# Side-chain changes in a minibinder against a Lentinula phosphoribohydrolase

The starting design is a 92-residue, three-helix minibinder that lays its first helix across cytokinin riboside 5'-monophosphate phosphoribohydrolase from Lentinula. All structures, and the effect of every sequence change, come from computation rather than measurement.

Target sequence: MVVPSAPKPARSICVLCGGNTGTEGKYAKLADDLAMLFHRNNWRLVYGGSPRGIMGRVSRTLAELGGEVIGIKPTPFLKYSNGKLPEWGYNELVPDIHTQKARMAELSDGYLFLPGGFGTLEEFCAFRMWRKLGIIQAPLVLLNFENYYEDLVKWIGLGADEGFISANAAAAFSIAPSLDSVHETFSSCSYVTDERLDLSDMAPPCDKEYLGRQLPVF

Starting binder sequence: GAEEFFRRTLDVEAKLRRARQEYIYRLKLTLLLYRDERERARLIKEAYEELVRRLEEVLENDREYLSEEEYRFYSTVLEKAKEYAEEYGRKL

Predicted starting complex, target first:
């Protein structure tokens, strides 16, 4: 669509996923179901600009349905896609993976992690720390598709038991067993939407609210 | 063209999100690190002043990239930020 004349998207959700295609069948169905979920809810997709794999399928399918799709591609990674950006959606080039993460974060009000490898884990850890620092203020959701992230969740629990991860940090993300849970989380979250921005969140905390090192909440 | 207009719209969304995130960060830092009431009031005042500066820039220079609803909302936020900056200035 050349110029949006429709209402702005209800949400802008960054989706992070492994670069590999995964096994055929179940991940293809997951990609199609995810694109339909985004389309039905008027959610904008923000992703890493891959033309292939699960994310290529999600982004292309959503764009073909008329949905808004934003790809953020590091220039050094163009060589892995024959020097080309996807032919669908809106795409930006950025100089490196650090700028990519920052740009994706600043364009998003929700972060969804599909099954993936070390790159996805790195992004989850980075966004988790950024949430702690206030750089982002939005839900983080791990899609525990067929228990893919079960051992990661256990590892985080061990880190909390051993005192390396605070109890708050260990609980500072959502685990979604299904796309229905993803839908419920992003539909009910109060962090950022135009219709849910509450000006009382702009008031400074009173001194009594500081007494427990409470942080302001938006 | 249409693609450049859309990019500018995204850039304005990013500016507004950064303004909110910087405001939250300044308040968090102030409340975590400063116990002196007068120093906290000064830092809180400065946080609201920076939010005012960022919002005025967007509302004055980027109006065409905001919906009517967004313009009204951020104008209200701007007025509240000015009120709080004055409130904390009176505590100095």

Target residues are always identified as such below, and all others belong to the binder. Early in helix 1, E3, F6, R7 and L10 gather around target Y90, with L10 also reaching target I70 and L107. D11, E13 and R18 form salt bridges with target R103, R44 and E106, respectively. R17 and Q21 hydrogen bond to the target backbone, and E70 in helix 3 pairs with target K8.

## 1. R to E at position 7, T to P at position 9

The predicted effect of these changes is to weaken binding. Originally R7 rests against target Y90 and T9 only grazes target K8, but the variant cannot be placed reliably. Proline may disrupt helix 1, and E7 may be repelled by target E92, though the two effects cannot be separated. The starting design is retained.

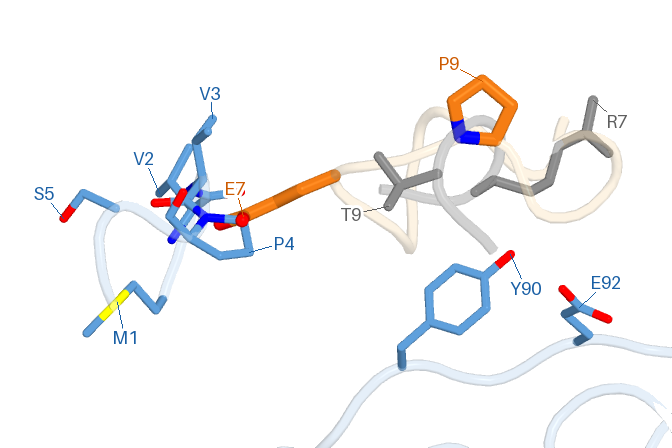
R to E at position 7 and T to P at position 9 are overlaid on the earlier pose, with old side chains gray, new ones orange, and target residues, including P4, Y90 and E92, blue. Dashes in these pictures mark polar contacts in a single prediction; only those that persist from model to model count as bonds in the text.

## 2. E to L at position 13

Following this change, the binder is expected to hold the target far less tightly. Leucine cannot replace the salt bridge from E13 to target R44, and no dependable binding arrangement emerges. The charge pair appears to anchor helix 1, and E13 stays.

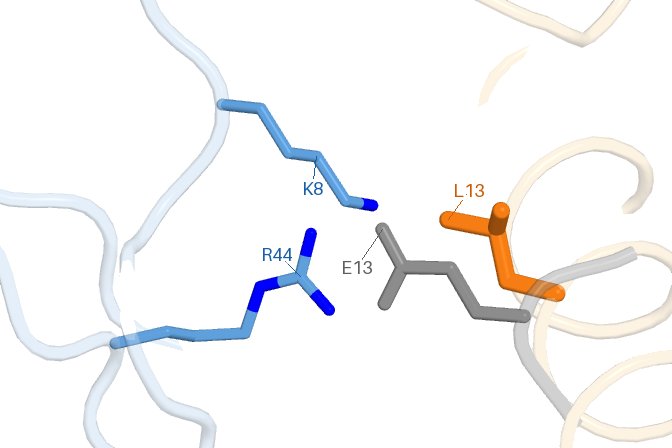
E to L at position 13 is shown with target K8 and R44.

## 3. R to E at position 18, L to F at position 32

Here the changes sharply lower predicted binding. R18 pairs with target E106, whereas L32 has no persistent partner. The variant's placement is uncertain, but putting an acid opposite target E106 is a plausible cause. A contribution from F32 cannot be excluded, and both changes are dropped.

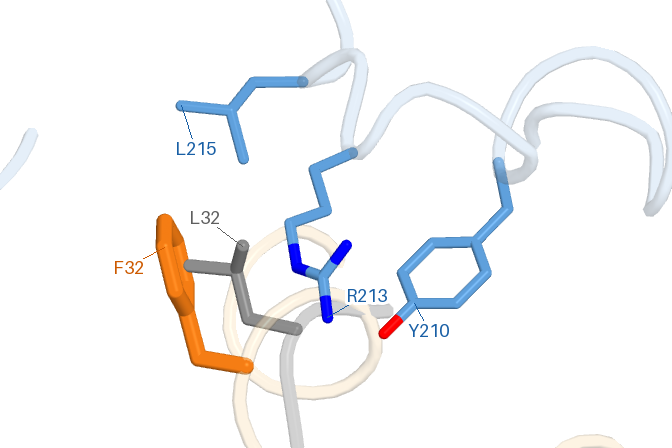
L to F at position 32 is overlaid on the earlier pose with target Y210, R213 and L215.

## 4. Q to N at position 21

What this change does to modelled binding is strengthen it greatly. Like glutamine, N21 hydrogen bonds to the backbone of target I135 and lies against target Q137. It stops packing on target I135 but adds a backbone hydrogen bond to target Q137.

The binder also shifts: K28 gains a hydrogen bond to the backbone of target D194, D11 moves away from the like charge of target E92, and F6 leaves target P4. The shorter amide may let the helix settle better against the target loop. This becomes the best design so far.

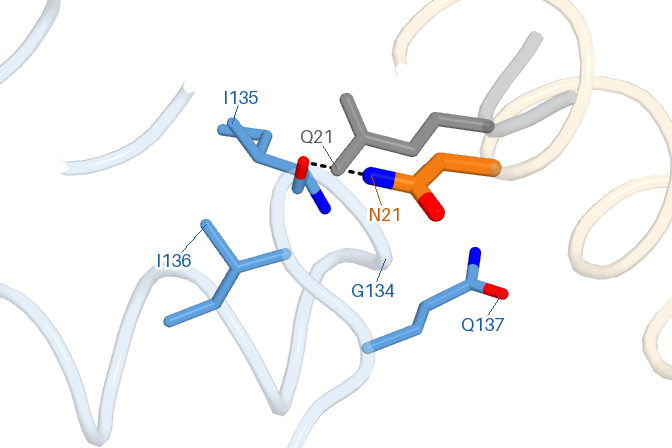
Q to N at position 21 is shown with target G134, I135, I136 and Q137.

## 5. K to R at position 28

Following this change, the binder is predicted to bind about as tightly as the best design so far. R28 preserves the hydrogen bond and packing with target T193, trades target L197 for L199, and loses the backbone bond to target D194. Either long, basic side chain seems adequate, and the change is not adopted.

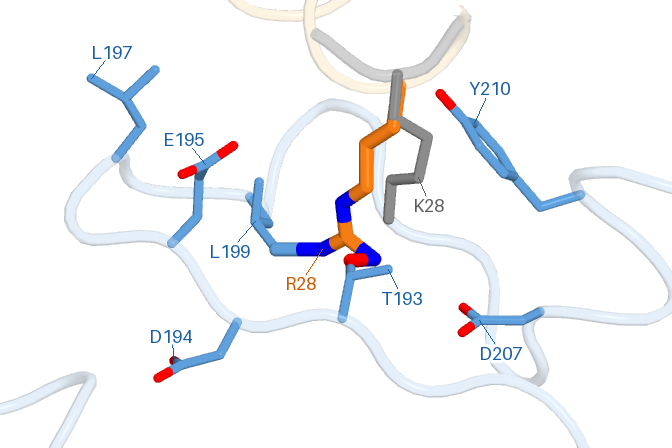
K to R at position 28 is shown with target T193, D194, L197 and L199.

## 6. Y to Q at positions 48 and 74

Here the changes keep computed binding roughly steady. Y48 in helix 2 only brushes target L215, Y74 in helix 3 has no lasting contact, and neither glutamine finds one. As the binder shifts, R17 bonds to the backbone of target S108 and K28 to target Q137. These gains may offset the loss of N21's backbone bond to target Q137 and of some packing by R17 and Y23. Neither change is kept.

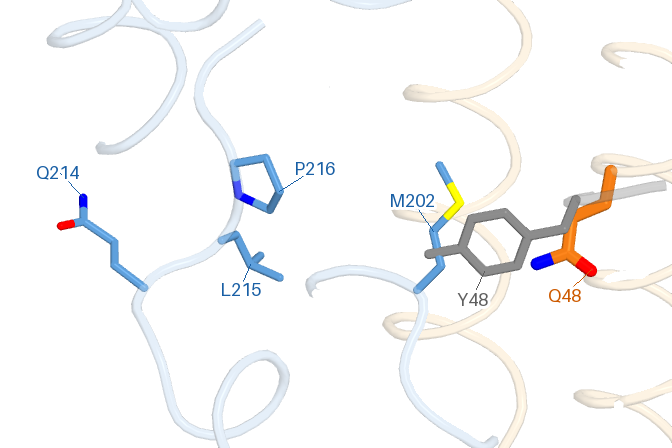
Y to Q at position 48 is shown with target M202, Q214, L215 and P216.

## 7. L to A at position 10

The predicted effect of this change is much weaker binding. L10 covers the hydrophobic patch of target I70, Y90 and L107, and with alanine the binder has no well-defined position. A methyl group is probably too small to fill that space, so L10 stays.

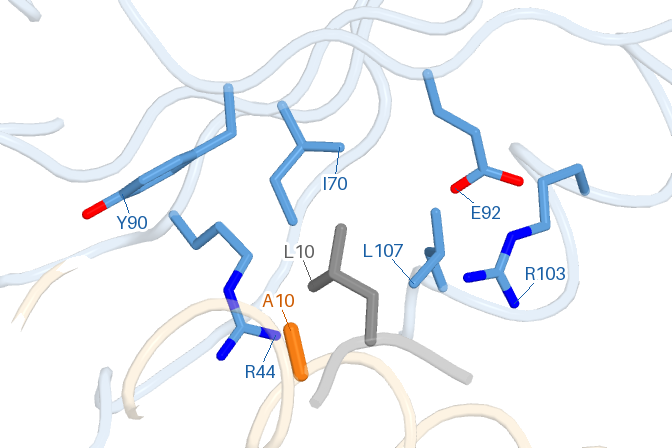
L to A at position 10 is shown with target I70, Y90 and L107.

## 8. Y to E at position 25, K to R at position 28

Following these changes, the binder is expected to bind more tightly. Y25 lies against target L133, G134 and L197, while E25 touches only target G134. R28 packs against target T193 and L197 without lysine's hydrogen bonds. The binder moves, bringing L27, L31 and I44 onto target M202 and taking Y23 off target L215.

Because R28 alone makes little difference in design 5, the gain points to E25, possibly in cooperation with R28. Removing the bulky ring may allow the new seating. Both changes enter the best design so far.

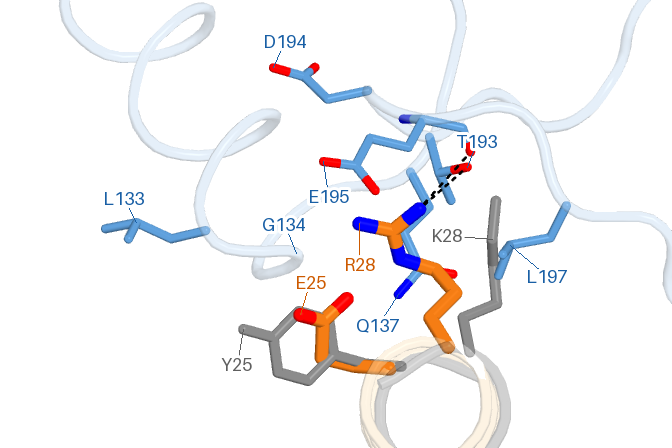
Y to E at position 25 and K to R at position 28 are shown with target L133, G134, T193 and L197, the old binder overlaid on the new pose.

## 9. E to V at position 13

Here the change greatly lowers predicted binding. In the best design so far, E13 bridges to both target K8 and R44, and the valine variant yields no trustworthy complex. Leucine and valine differ in shape but fare alike, which suggests that the missing negative charge is what matters. E13 is retained.

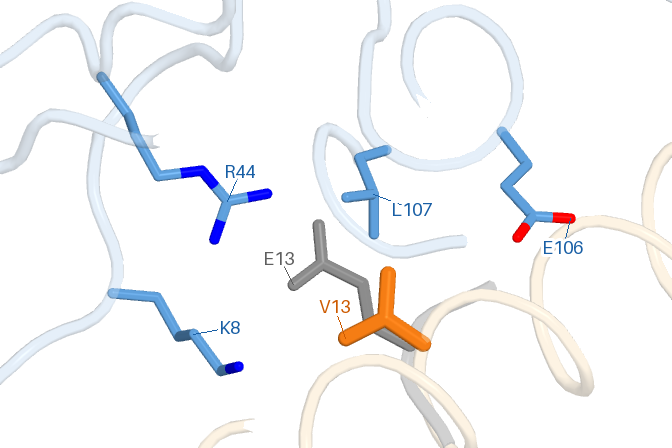
E to V at position 13 is overlaid on the earlier pose with target K8 and R44.

## 10. F to M at position 6

What this change does to modelled binding is leave it about as it is. F6 contacts target E68, I70 and Y90, of which M6 keeps only the tyrosine. Elsewhere, R7 gains a salt bridge with target E92 and R20 loses contact with target Y191. A flexible hydrophobic residue seems tolerable here, but it is not carried forward.

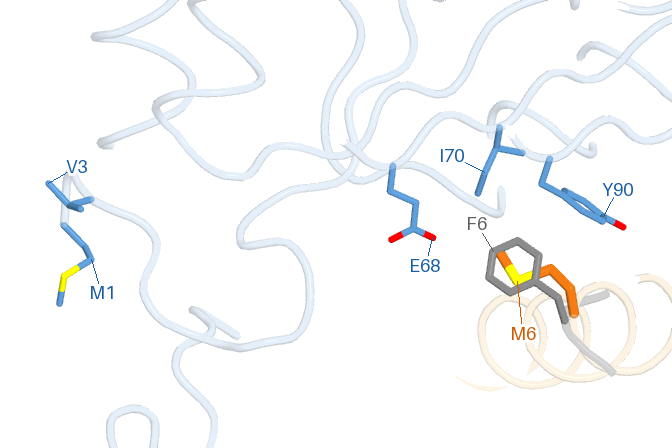
F to M at position 6 is shown with target E68, I70 and Y90.

## 11. R to N at position 17, Y to F at position 74

Following these changes, the binder is predicted to bind far less tightly. Despite lying near the like charge of target R44, R17 hydrogen bonds to the backbone of target E106 and P216. Y74 by now rests on target V217 and F218. The variant cannot be positioned with confidence. Asparagine is probably too short to reproduce arginine's bonds, while phenylalanine preserves the ring, so position 17 is the likelier but unproven cause. Both changes are discarded.

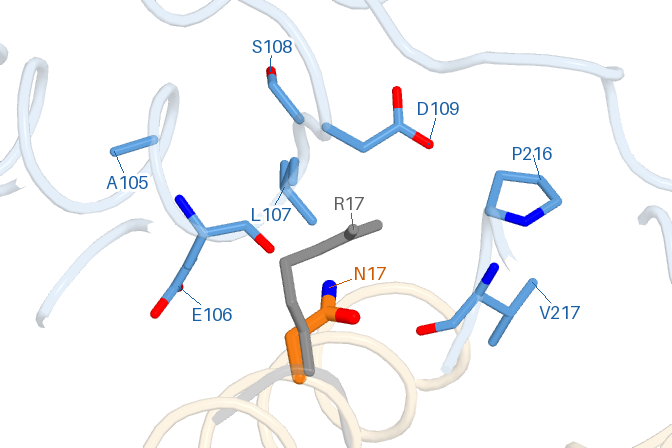
R to N at position 17 is overlaid on the earlier pose with target E106, S108 and P216.

## 12. F to Y at position 6, Y to L at position 74

Here the changes raise predicted binding. Y6 keeps a ring against target E68 and Y90, exchanges target I70 for P4, and adds a hydrogen bond to target E68. L74 gives up target V217 but stays on target F218, which L55 also reaches as the binder shifts. The new hydroxyl, a better hydrophobic fit around target F218, or both could explain the gain. This becomes the best design so far.

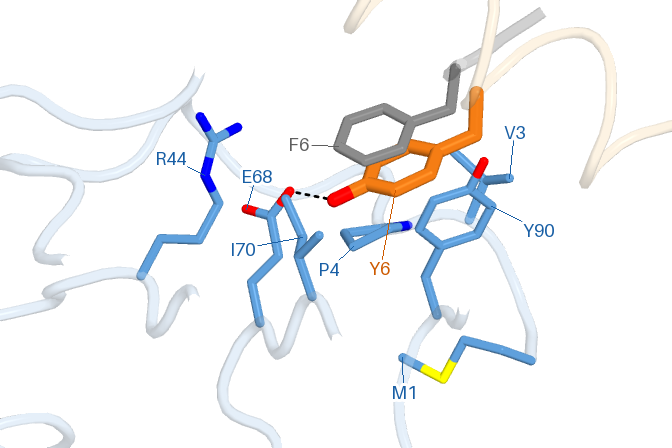
F to Y at position 6 is shown with target P4, E68, I70 and Y90.

## 13. L to P at position 29, Y to R at position 88

The computed effect of these changes is much weaker binding. Neither original residue contacts the target consistently, nor does P29. R88 forms a salt bridge with target E195, but with the binder in a different pose. Proline may distort helix 1, or losing Y88 may disturb the binder's own fold. Neither change is kept.

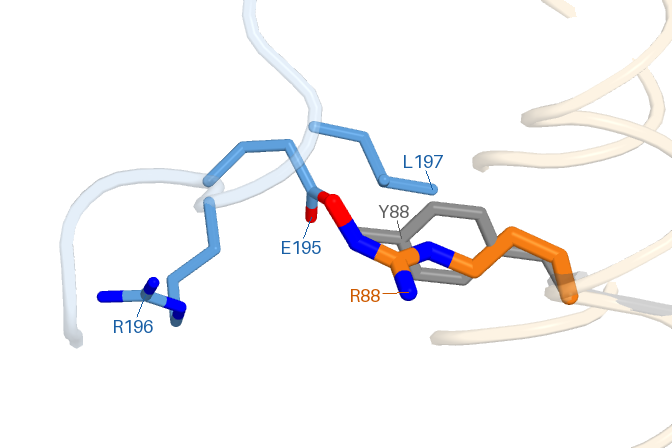
Y to R at position 88 is shown with target E195, R196 and L197, the old binder overlaid on the new pose.

## 14. R to K at position 7, L to M at position 32

Following these changes, expected binding is about the same as for the best design so far. K7 loses arginine's packing against target Y90 and sits near the positive charge of target R103. M32 settles against target E195, which leucine scarcely reaches, and L55 leaves target F218. Small gains and losses may cancel, and the changes are set aside.

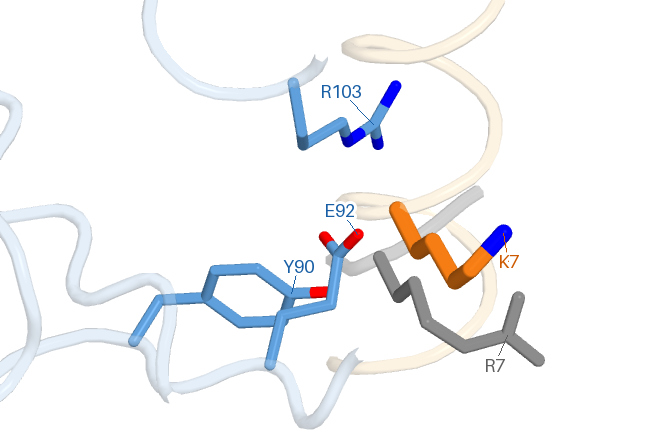
R to K at position 7 is shown with target Y90, E92 and R103.

## 15. I to V at position 24, R to K at position 35

Here the changes keep modelled binding essentially steady. V24 maintains isoleucine's contact with target Q137 and also touches target Y191. Position 35 lies in a loop, where neither side chain engages the target consistently. Both conservative changes appear tolerated, but neither is adopted.

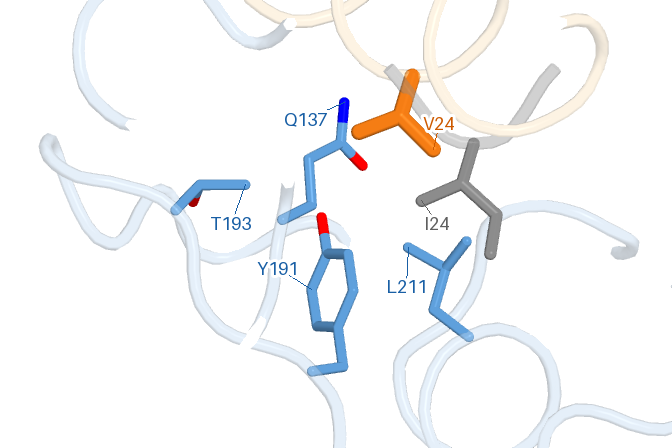
I to V at position 24 is shown with target Q137 and Y191.

## 16. D to E at position 11, E to R at position 25

What these changes do to predicted binding is weaken it greatly. E11 keeps the salt bridge with target R103, but the longer acid approaches target E92. R25 touches target G134 just as E25 does, and L55 loses target F218. Repulsion at position 11 or the charge reversal at position 25 may contribute, although the contacts do not fully explain so large a loss. Both changes are dropped.

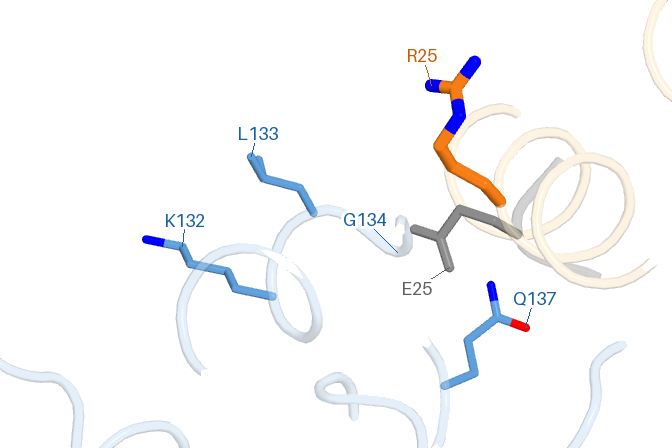
E to R at position 25 is shown with target K132, L133, G134 and Q137.

## The final design and what the target wants

Design 12 is the best overall, with a confidently modelled interface and far stronger predicted binding than the start. It carries F to Y at position 6, Q to N at position 21, Y to E at position 25, K to R at position 28 and Y to L at position 74.

Final binder sequence: GAEEFYRRTLDVEAKLRRARNEYIERLRLTLLLYRDERERARLIKEAYEELVRRLEEVLENDREYLSEEEYRFLSTVLEKAKEYAEEYGRKL

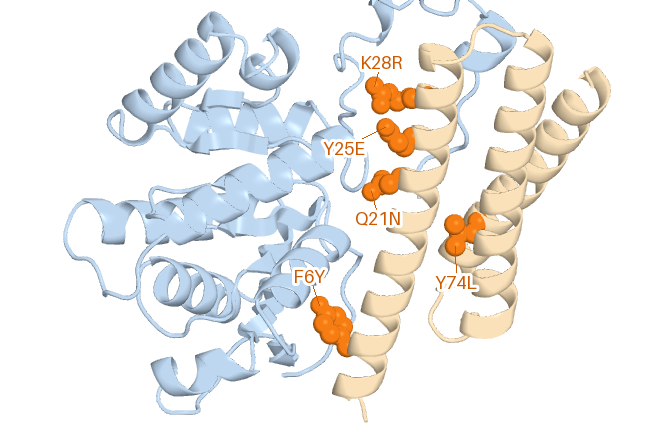
The final complex shows the target in pale blue, the binder in pale orange, and side chains that differ from the start as orange spheres.

The predictions favor an interface carried by helix 1. The clearest preferences are a sizeable hydrophobic residue at position 10 for target I70, Y90 and L107, an acid at position 13 for target R44, and the short amide of asparagine at position 21 for target I135 and Q137. Glutamate is favored over tyrosine at position 25, at least alongside R28.

Evidence from paired changes is less direct. It supports R17 reaching the target backbone, R18 pairing with target E106, and the short acid D11 meeting target R103 while staying clear of target E92. It also supports Y6 against target E68 together with L74 against target F218. Positions 7, 24, 28, 32 and 35 accept conservative replacements.

The predictions argue against shrinking L10 to alanine or making position 13 hydrophobic. More tentatively, they disfavor shortening R17, reversing the charges at positions 7, 18 and 25, and placing proline within helix 1, even where it makes little or no contact with the target.